# Substitutions in a nanobody against an SH3-like domain

The nanobody covers a mixed surface on an SH3-like domain-containing protein from Actinophytocola sp., where nonpolar patches lie among charged side chains on strands, loops and short helices. All structures and binding effects described here are computed, not measured.

Target sequence: MTLEPGLAVRTRLHSASGHTRLPIYVRGRPGTVHALRGHFPFPDELARHGRAEPQALYCVRFLATDLWGPDAGEHRVYLDLFESYLEIEG

Starting nanobody: QVQLQESGGGLVQPGGSLRLSCAASGSISSNYLIGWYRQAPGKQREPVAISDSRGETDYAEPVKGRFTISRDNAQNKVYLQMNSLKPEDTAVYYCWLDRRRTGRNSWGQGTQVTVSS

Predicted structure:
């Protein structure tokens, strides 16, 4: 299932494998799908098995205030995140 | 909206310990993320510890093994136990609560922690 631009998502605290490659400031955080980048081998699976089925990679937009609090400014942060790091908000 | 108030900060020598408390004005339901952020002089506020509704926790690398987040839902309290404190831990510490479904965050006013000899 393809996540559409504008969809509200939240990053997981940990990936499905319990192993995460995200900085703490974007774990468990609300964001918005900006774009689908494509499908690529999931690095966690590739590192473990030497191969991986392609997984959707999304560009996700975050508000700086959602990451660092009310004084963080008005800018946005964009990160490319594999689908397994995301859950649909709500 | 839940109001948050931190306490327990102070001046402590390197190697010492402090326990921060955060009192919430209402229920901190199991569906909320909780956390602690800190802001050192001249730096951006940064997360140091978070806990999800299932009790999973995570910590910023510089504090792993030294800091422990916990919650007491019955008393509407969030805690940060800080051990083996270092001068680089000097900061204002903020309690934080995220109500997931609305994306709304609640922040405390902060409590100062100063680690100096």
């Amino acid at each position: 299932m393809t996540l559409e631009p504008g969809l509200a998502v939240r990053t997981r605290l940990h990936s499905a494998s319990g192993h995460t490659r995200l900085p703490i400031y974007v774990r468990g955080r609300p964001g918005t799908v900006h774009a689908l980048r494509g499908h690529f081998p999931f690095p966690d699976e590739l590192a473990r098995h030497g191969r991986a089925e392609p997984q959707a990679l999304y560009c996700v937009r975050f508000l700086a205030t959602d990451l660092w609090g009310p004084d963080a400014g008005e800018h946005r942060v964009y990160l490319d995140l594999f689908e397994s790091y995301l859950e649909i908000e709500g | 909206q839940v109001q948050l108030q931190e306490s327990g900060g102070g001046l402590v020598q390197p190697g010492g310990s402090l326990r921060l408390s955060c009192a919430a004005s209402g229920s901190i339901s199991s569906n909320y993320l909780i956390g602690w952020y800190r802001q050192a002089p001249g730096k951006q506020r940064e997360p140091v510890a978070i806990s999800d509704s299932r009790g999973e926790t995570d910590y910023a690398e510089p504090v792993k093994g030294r800091f422990t987040i916990s919650r007491d839902n019955a008393q509407n309290k969030v805690y940060l136990q800080m051990n083996s404190l270092k001068p680089e831990d000097t900061a204002v510490y903020y309690c934080w609560l995220d109500r997931r479904r609305t994306g709304r965050n609640s922040w405390g006013q902060g409590t100062q922690v100063t680690v100096s000899s």

Numbering is sequential along each chain, with no antibody scheme. At the start, the binder's framework covers target Ile24, Tyr25, Leu67 and Trp68. Its CDR2 loop meets target Leu13, His14 and Arg27, while CDR3 reaches target Arg10 and Asp66. Each step alters the running best, initially this design. Residues are the binder's unless marked as the target's.

## L33T, I50D and D52M

Leu33 in CDR1 rests against target Gly28. In CDR2, Ile50 touches target Leu13 and Ile24, and Asp52 touches that same leucine. Do these substitutions improve predicted binding?

No, they make it far worse, leaving no reliable model of the complex. Putting a charge against nonpolar side chains at position 50 is one plausible cause.

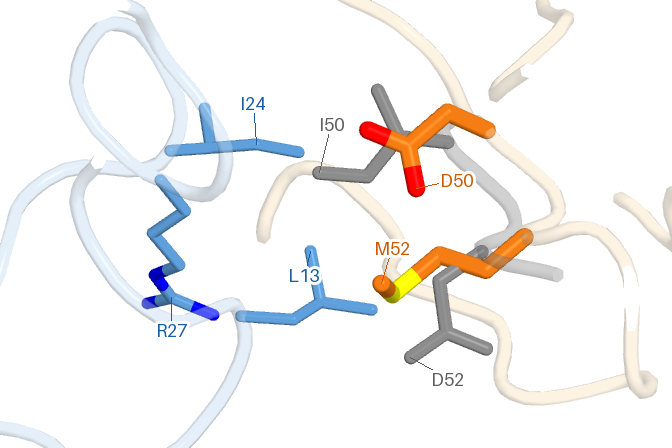
I50D and D52M, overlaid on the earlier pose near target Leu13, Ile24 and Arg27, with old side chains gray, new ones orange and target residues blue. Here and below, any dashes link polar atoms that lie close in one sampled model; the text counts only contacts that most of the models share.

## D52V and R100I

Asp52 contacts target Leu13. Arg100 in CDR3 forms a salt bridge with target Glu87 and a backbone hydrogen bond to target Arg10. Is predicted binding better or worse?

Worse, most likely, and the binder's placement is uncertain. Both replacements are nonpolar, so lost polar interactions may matter.

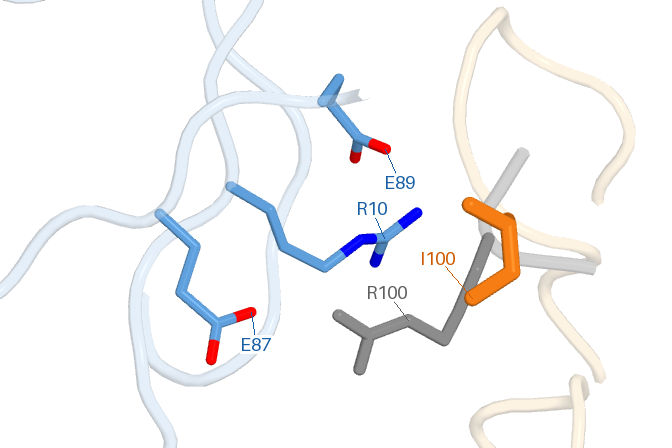
R100I with target Arg10, Glu87 and Glu89.

## D52L and R100H

The same residues change: Asp52 beside target Leu13, and Arg100 beside target Arg10 and Glu87. True or false: the predictions favor this pair over the running best.

False; they strongly disfavor it and yield no dependable arrangement. Histidine is shorter than arginine and mostly neutral, while leucine may suit position 52 poorly despite its nonpolar neighbor.

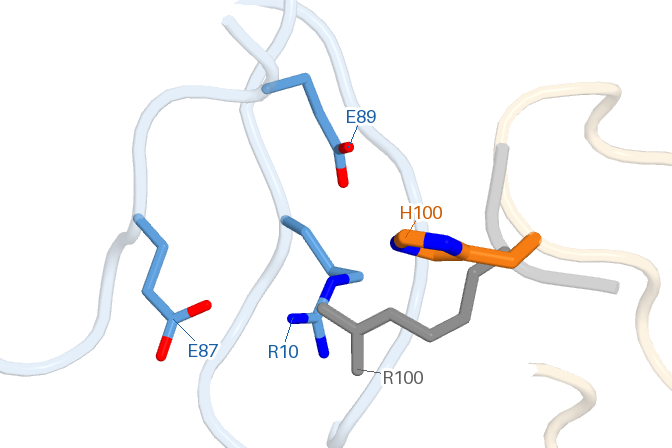
R100H with target Arg10, Glu87 and Glu89.

## L33R and G103S

Leu33 lies against target Gly28, and Gly103 in CDR3 grazes target Asp66. Is this variant predicted to be a weaker or stronger partner?

Weaker, it appears, with no clear docking position. A long, positive side chain may fit badly on this arginine-rich surface, though serine could also restrict CDR3.

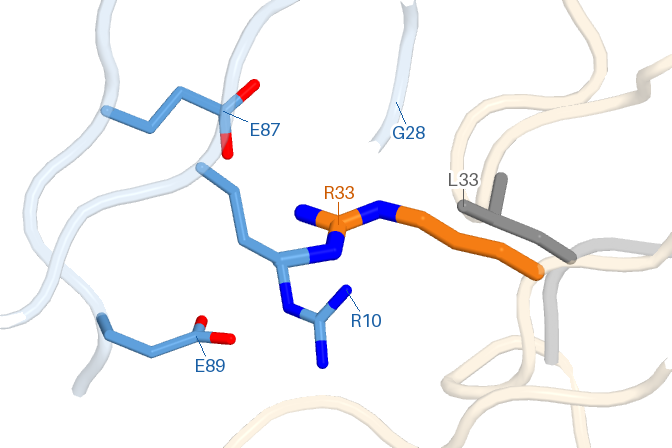
L33R with target Arg10, Gly28, Glu87 and Glu89.

## Y32R and D52N

Tyr32 in CDR1 has no lasting target contact, and Asp52 touches target Leu13. Claim: this variant is predicted to bind better than the running best. Agree or disagree?

Agree, and both substitutions are carried forward. Arg32 makes no stable contact, and Asn52 still touches target Leu13. Elsewhere, Glu56 meets target His14 and Arg99 gains a salt bridge to target Asp66, while Arg100 loses its bridge to target Glu87 and its like-charge crowding with target Arg10. The gain may come from this rearrangement, or from removing a charge beside the leucine without adding bulk.

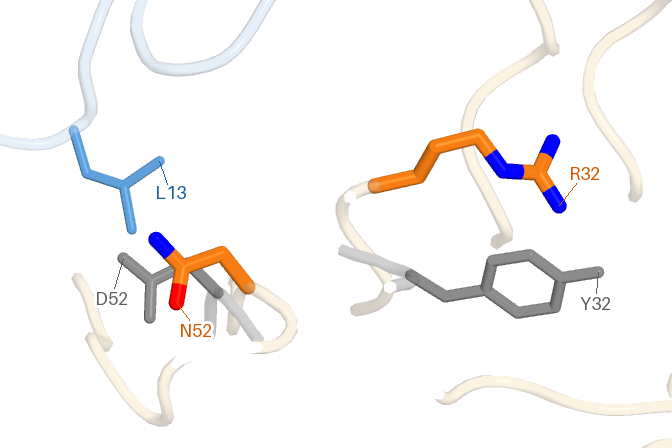
D52N and Y32R with target Leu13.

## I50M and D98N

Ile50 now contacts target Leu13, Ile24 and Arg27. Asp98 in CDR3 forms a salt bridge with target Arg10. Does this variant lose predicted affinity?

Yes, a great deal, and no convincing complex emerges. Flexible methionine may fill the patch less well than branched isoleucine. Asparagine also removes a charge pair, but the effects cannot be separated.

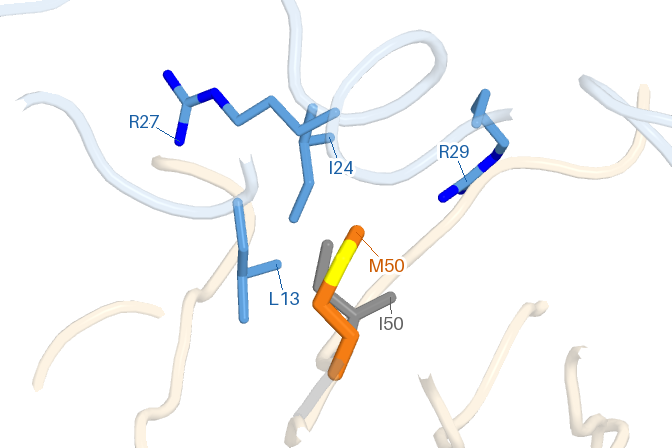
I50M with target Leu13, Ile24, Arg27 and Arg29.

## S30N, N31S and L33I

Ser30 and Asn31 in CDR1 make no lasting target contact, while Leu33 touches target Leu13 and Gly28. Do these substitutions improve predicted binding?

No, they make it worse. Positions 30 and 31 remain free, and Ile33 keeps only target Gly28. Arg32 pairs with target Glu89 but crowds the positive target Arg10, and Arg99 loses target Asp66. That exchange probably hurts.

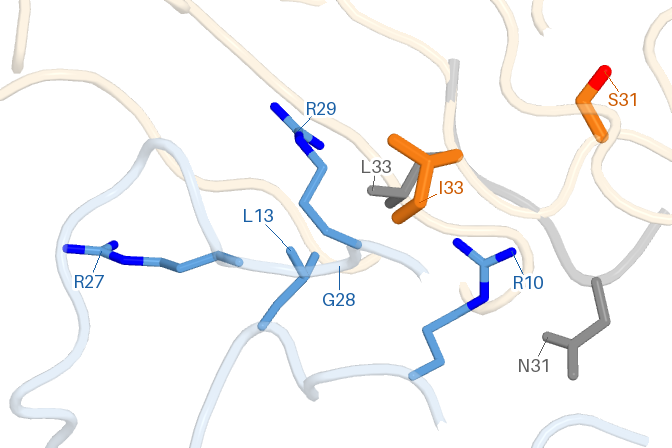
L33I and N31S with target Arg10, Leu13 and Gly28.

## L33I, R54E and D98G

Leu33 touches target Leu13 and Gly28, Arg54 in CDR2 has no stable contact, and Asp98 pairs with target Arg10. Does predicted binding get worse or better?

Much better, most likely, and this becomes the running best. Ile33 keeps both contacts, while Glu54 and Gly98 make no lasting ones. Backbone hydrogen bonds appear from Thr57 to target His14, Arg99 to target Arg10, and Arg101 to target Glu89.

Glycine may let CDR3 settle closer, though no substitution can be credited alone. The Asp98 salt bridge is evidently dispensable here, and L33I has now appeared in both a loss and a gain.

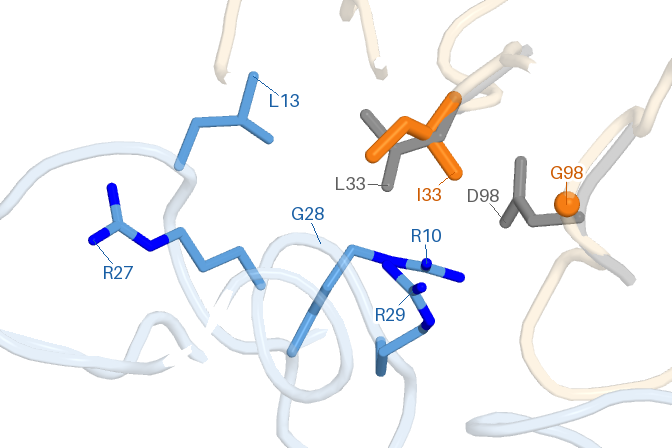
L33I and D98G with target Arg10, Leu13 and Gly28.

## S51G, D58Y and Y59F

In CDR2, Ser51 brushes target Leu13, Asp58 forms a salt bridge with target Arg27, and Tyr59 brushes target Ile24. True or false: the predictions favor these substitutions.

False; they disfavor them. Gly51 and Phe59 remain marginal contacts. Tyr58 spreads over target His14, Ile24 and Arg27, and Ala60 reaches target Ile24, but Ile33 loses target Leu13 and Arg45 loses target Pro70. The bulky ring may shift the binder, or glycine may loosen CDR2.

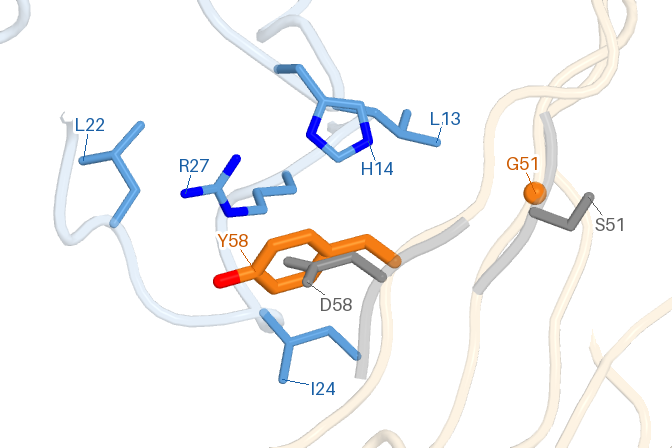
D58Y and S51G with target Leu13, His14, Ile24 and Arg27.

## N52D, T57L and N105S

Asn52 touches target Leu13, Thr57 makes a backbone hydrogen bond to target His14, and Asn105 in CDR3 hydrogen-bonds to target Asp66. Is the predicted partnership weaker or stronger?

Far weaker, it appears, with no trustworthy placement. Aspartate restores the charge beside target Leu13, and serine may be too short to reach target Asp66.

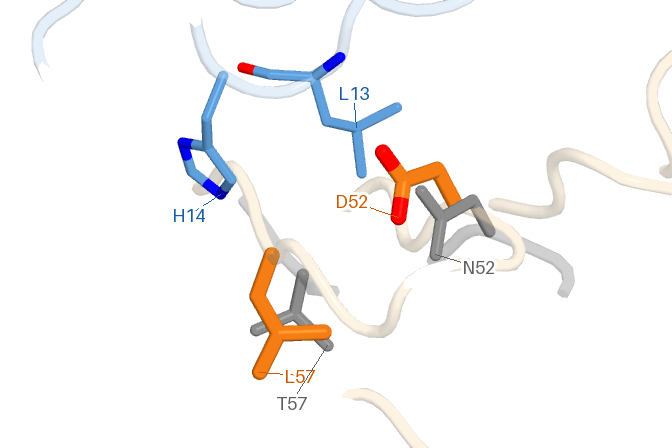
N52D and T57L, overlaid on the earlier pose near target Leu13 and His14.

## I50V, D58V and R99K

Ile50 contacts target Leu13, Ile24 and Arg27, and Asp58 pairs with that arginine. Arg99 lies on target Pro30, bridges to target Asp66 and makes a backbone hydrogen bond to target Arg10. Claim: this variant has better predicted binding. Agree or disagree?

Disagree; it is about equal, so the running best stays. Lys99 preserves arginine's contacts. Val50 loses target Arg27, but Val58 covers target Leu13, His14, Ile24 and Arg27, and Glu56 gains target Leu13. This packing may offset the lost salt bridge.

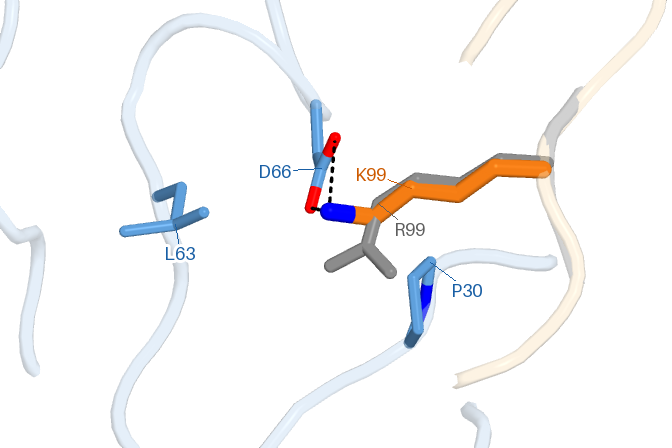
R99K with target Pro30, Leu63 and Asp66.

## S51L, Y59V and R99N

Ser51 and Tyr59 lightly touch target Leu13 and Ile24, respectively. Arg99 contacts target Arg10, Pro30 and Asp66. Does this variant lose predicted affinity?

Yes, sharply, and its bound position is unresolved. Asparagine lacks the reach and charge that arginine and lysine share, which probably matters. The CDR2 changes may contribute too.

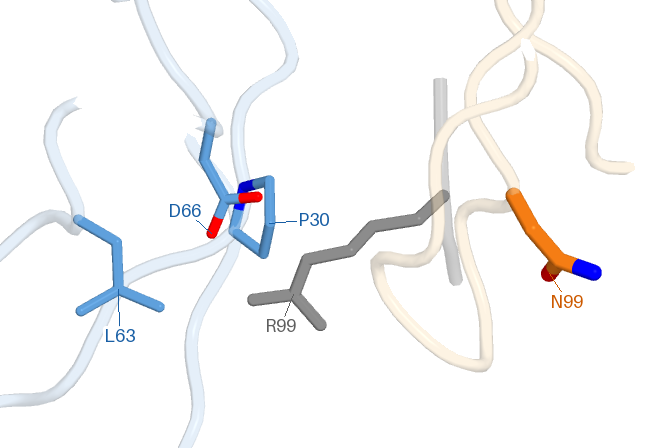
R99N with target Pro30, Leu63 and Asp66.

## D58N, R99Y and N105Y

Asp58 pairs with target Arg27, while Arg99 and Asn105 both engage target Asp66. Do these substitutions improve predicted binding?

No, they make it far worse, without a credible complex. Neither salt bridge can survive, and the two rings may crowd target Asp66.

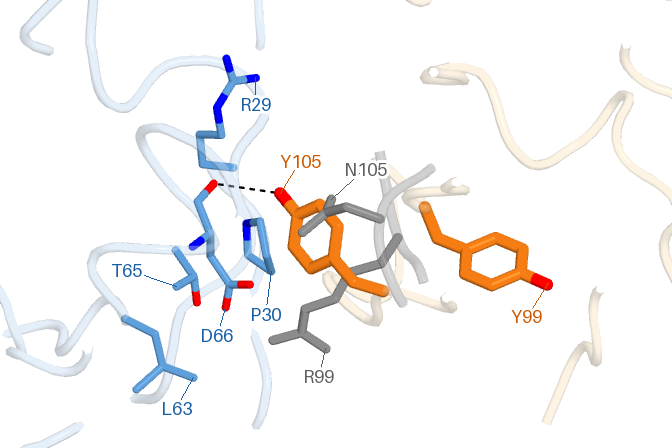
R99Y and N105Y with target Arg29, Pro30 and Asp66.

## N52W, Y59F and R101K

Asn52 touches target Leu13, and Tyr59 grazes target Ile24. Arg101 in CDR3 rests on target Ala8 and Glu89, with a backbone hydrogen bond to the latter. Is predicted binding better or worse?

Much worse, most likely, with no settled arrangement. Tryptophan's bulk is the leading suspect, since the other changes are conservative.

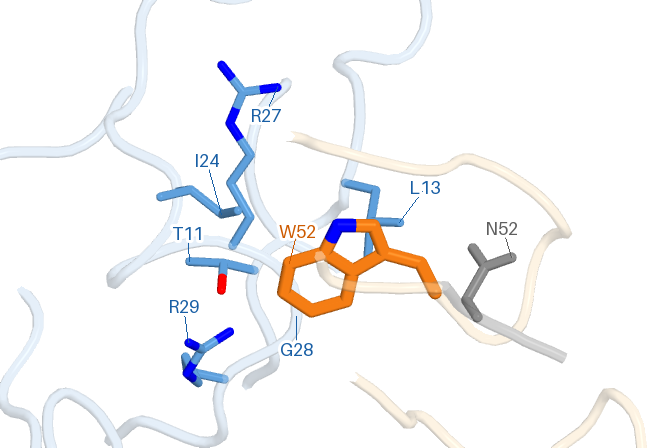
N52W, overlaid on the earlier pose near target Leu13, Arg27 and Gly28.

## I33T, N52E and R100P

Ile33 contacts target Leu13 and Gly28, Asn52 also meets that leucine, and Arg100 only skims target Arg10 and Glu89. True or false: the predictions favor this variant.

False; they strongly disfavor it and cannot place it reliably. Threonine and glutamate bring polarity and charge to a nonpolar patch, while proline may distort CDR3.

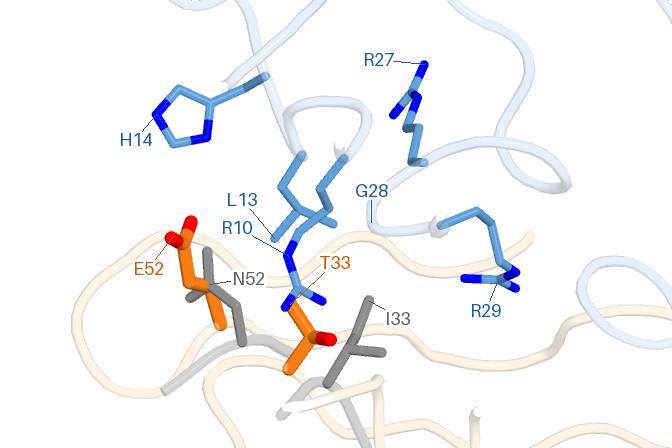
I33T and N52E with target Leu13, Arg27 and Gly28.

## S51Y and R101M

Ser51 brushes target Leu13, and Arg101 lies against target Ala8 and Glu89. Is this variant predicted to be a weaker or stronger partner?

Far weaker, it appears, with its docking uncertain. Tyrosine may be too large for position 51, and methionine removes a positive charge near the target's acidic end.

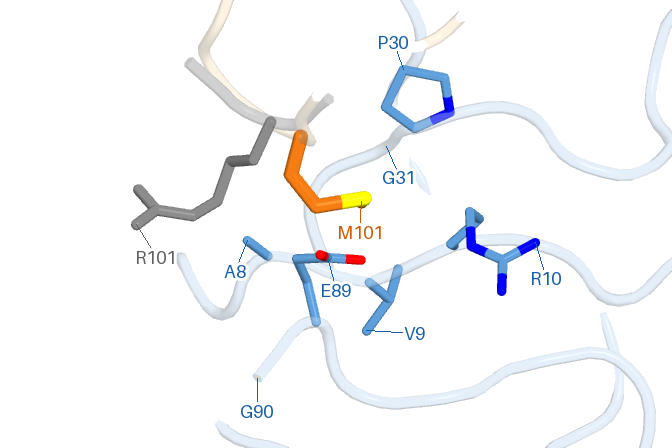
R101M with target Ala8, Arg10 and Glu89.

## E56N and N105H

Glu56 in CDR2 touches target His14, and Asn105 hydrogen-bonds to target Asp66. Claim: this variant is predicted to bind better. Agree or disagree?

Disagree; it is expected to bind far worse, and no dependable model forms. Histidine may miss asparagine's hydrogen-bond geometry, though the earlier contacts hardly explain so large a drop.

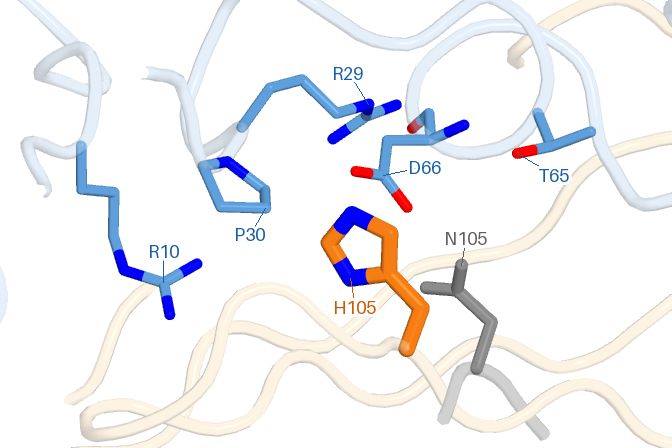
N105H with target Arg29, Thr65 and Asp66.

## I33L and R99D

Ile33 touches target Leu13 and Gly28, and Arg99 contacts target Arg10, Pro30 and Asp66. Does this variant lose predicted affinity?

Yes, heavily, leaving no convincing placement. Leucine is accommodated at position 33 in earlier designs, so the likelier cause is Asp99 repelling target Asp66.

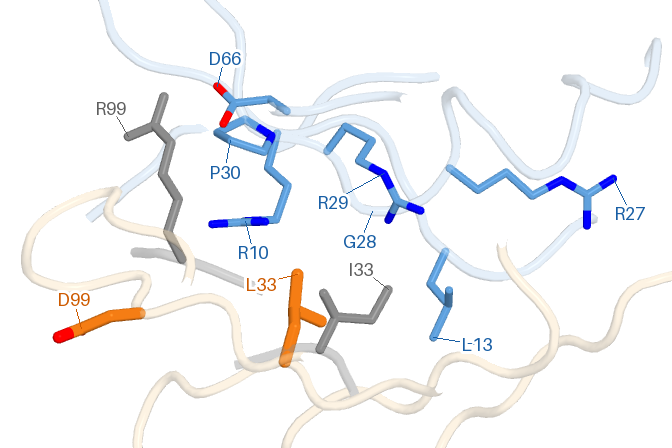
R99D and I33L with target Leu13, Gly28, Pro30 and Asp66.

## What this target wants

The best design carries Y32R, L33I, D52N, R54E and D98G. Its predicted binding is far better than the starting design's, with moderate confidence in the modelled interface.

Final nanobody: QVQLQESGGGLVQPGGSLRLSCAASGSISSNRIIGWYRQAPGKQREPVAISNSEGETDYAEPVKGRFTISRDNAQNKVYLQMNSLKPEDTAVYYCWLGRRRTGRNSWGQGTQVTVSS

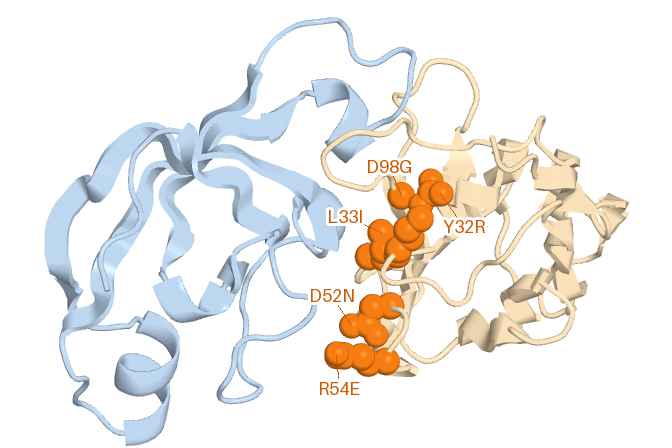
The final complex, with the target pale blue, the binder pale orange and side chains that differ from the start as orange spheres.

Because substitutions come in groups, preferences at single positions are inferences. Around target Leu13, Ile24 and Gly28, the predictions favor branched, nonpolar side chains at 33 and 50, with small Ser51 and neutral Asn52. Position 58 can apparently offer target Arg27 either aspartate's charge or valine's compact packing.

At target Asp66, they favor a long, positive side chain at 99, arginine or lysine, alongside Asn105. The best design also has Gly98 and Arg101, with backbone hydrogen bonds to target Arg10, His14 and Glu89. Tyr37, Gln44, Pro47, Trp96 and Trp107 cover the target's helical patches and its Arg29, but their alternatives are untested.

The predictions argue against polar or charged residues at 33 and 50, bulk at 51 and 52, negative charge at 52, and loss of positive charge at 99. They also favor leaving Arg101 and Asn105 in place, since every variant replacing either fares far worse.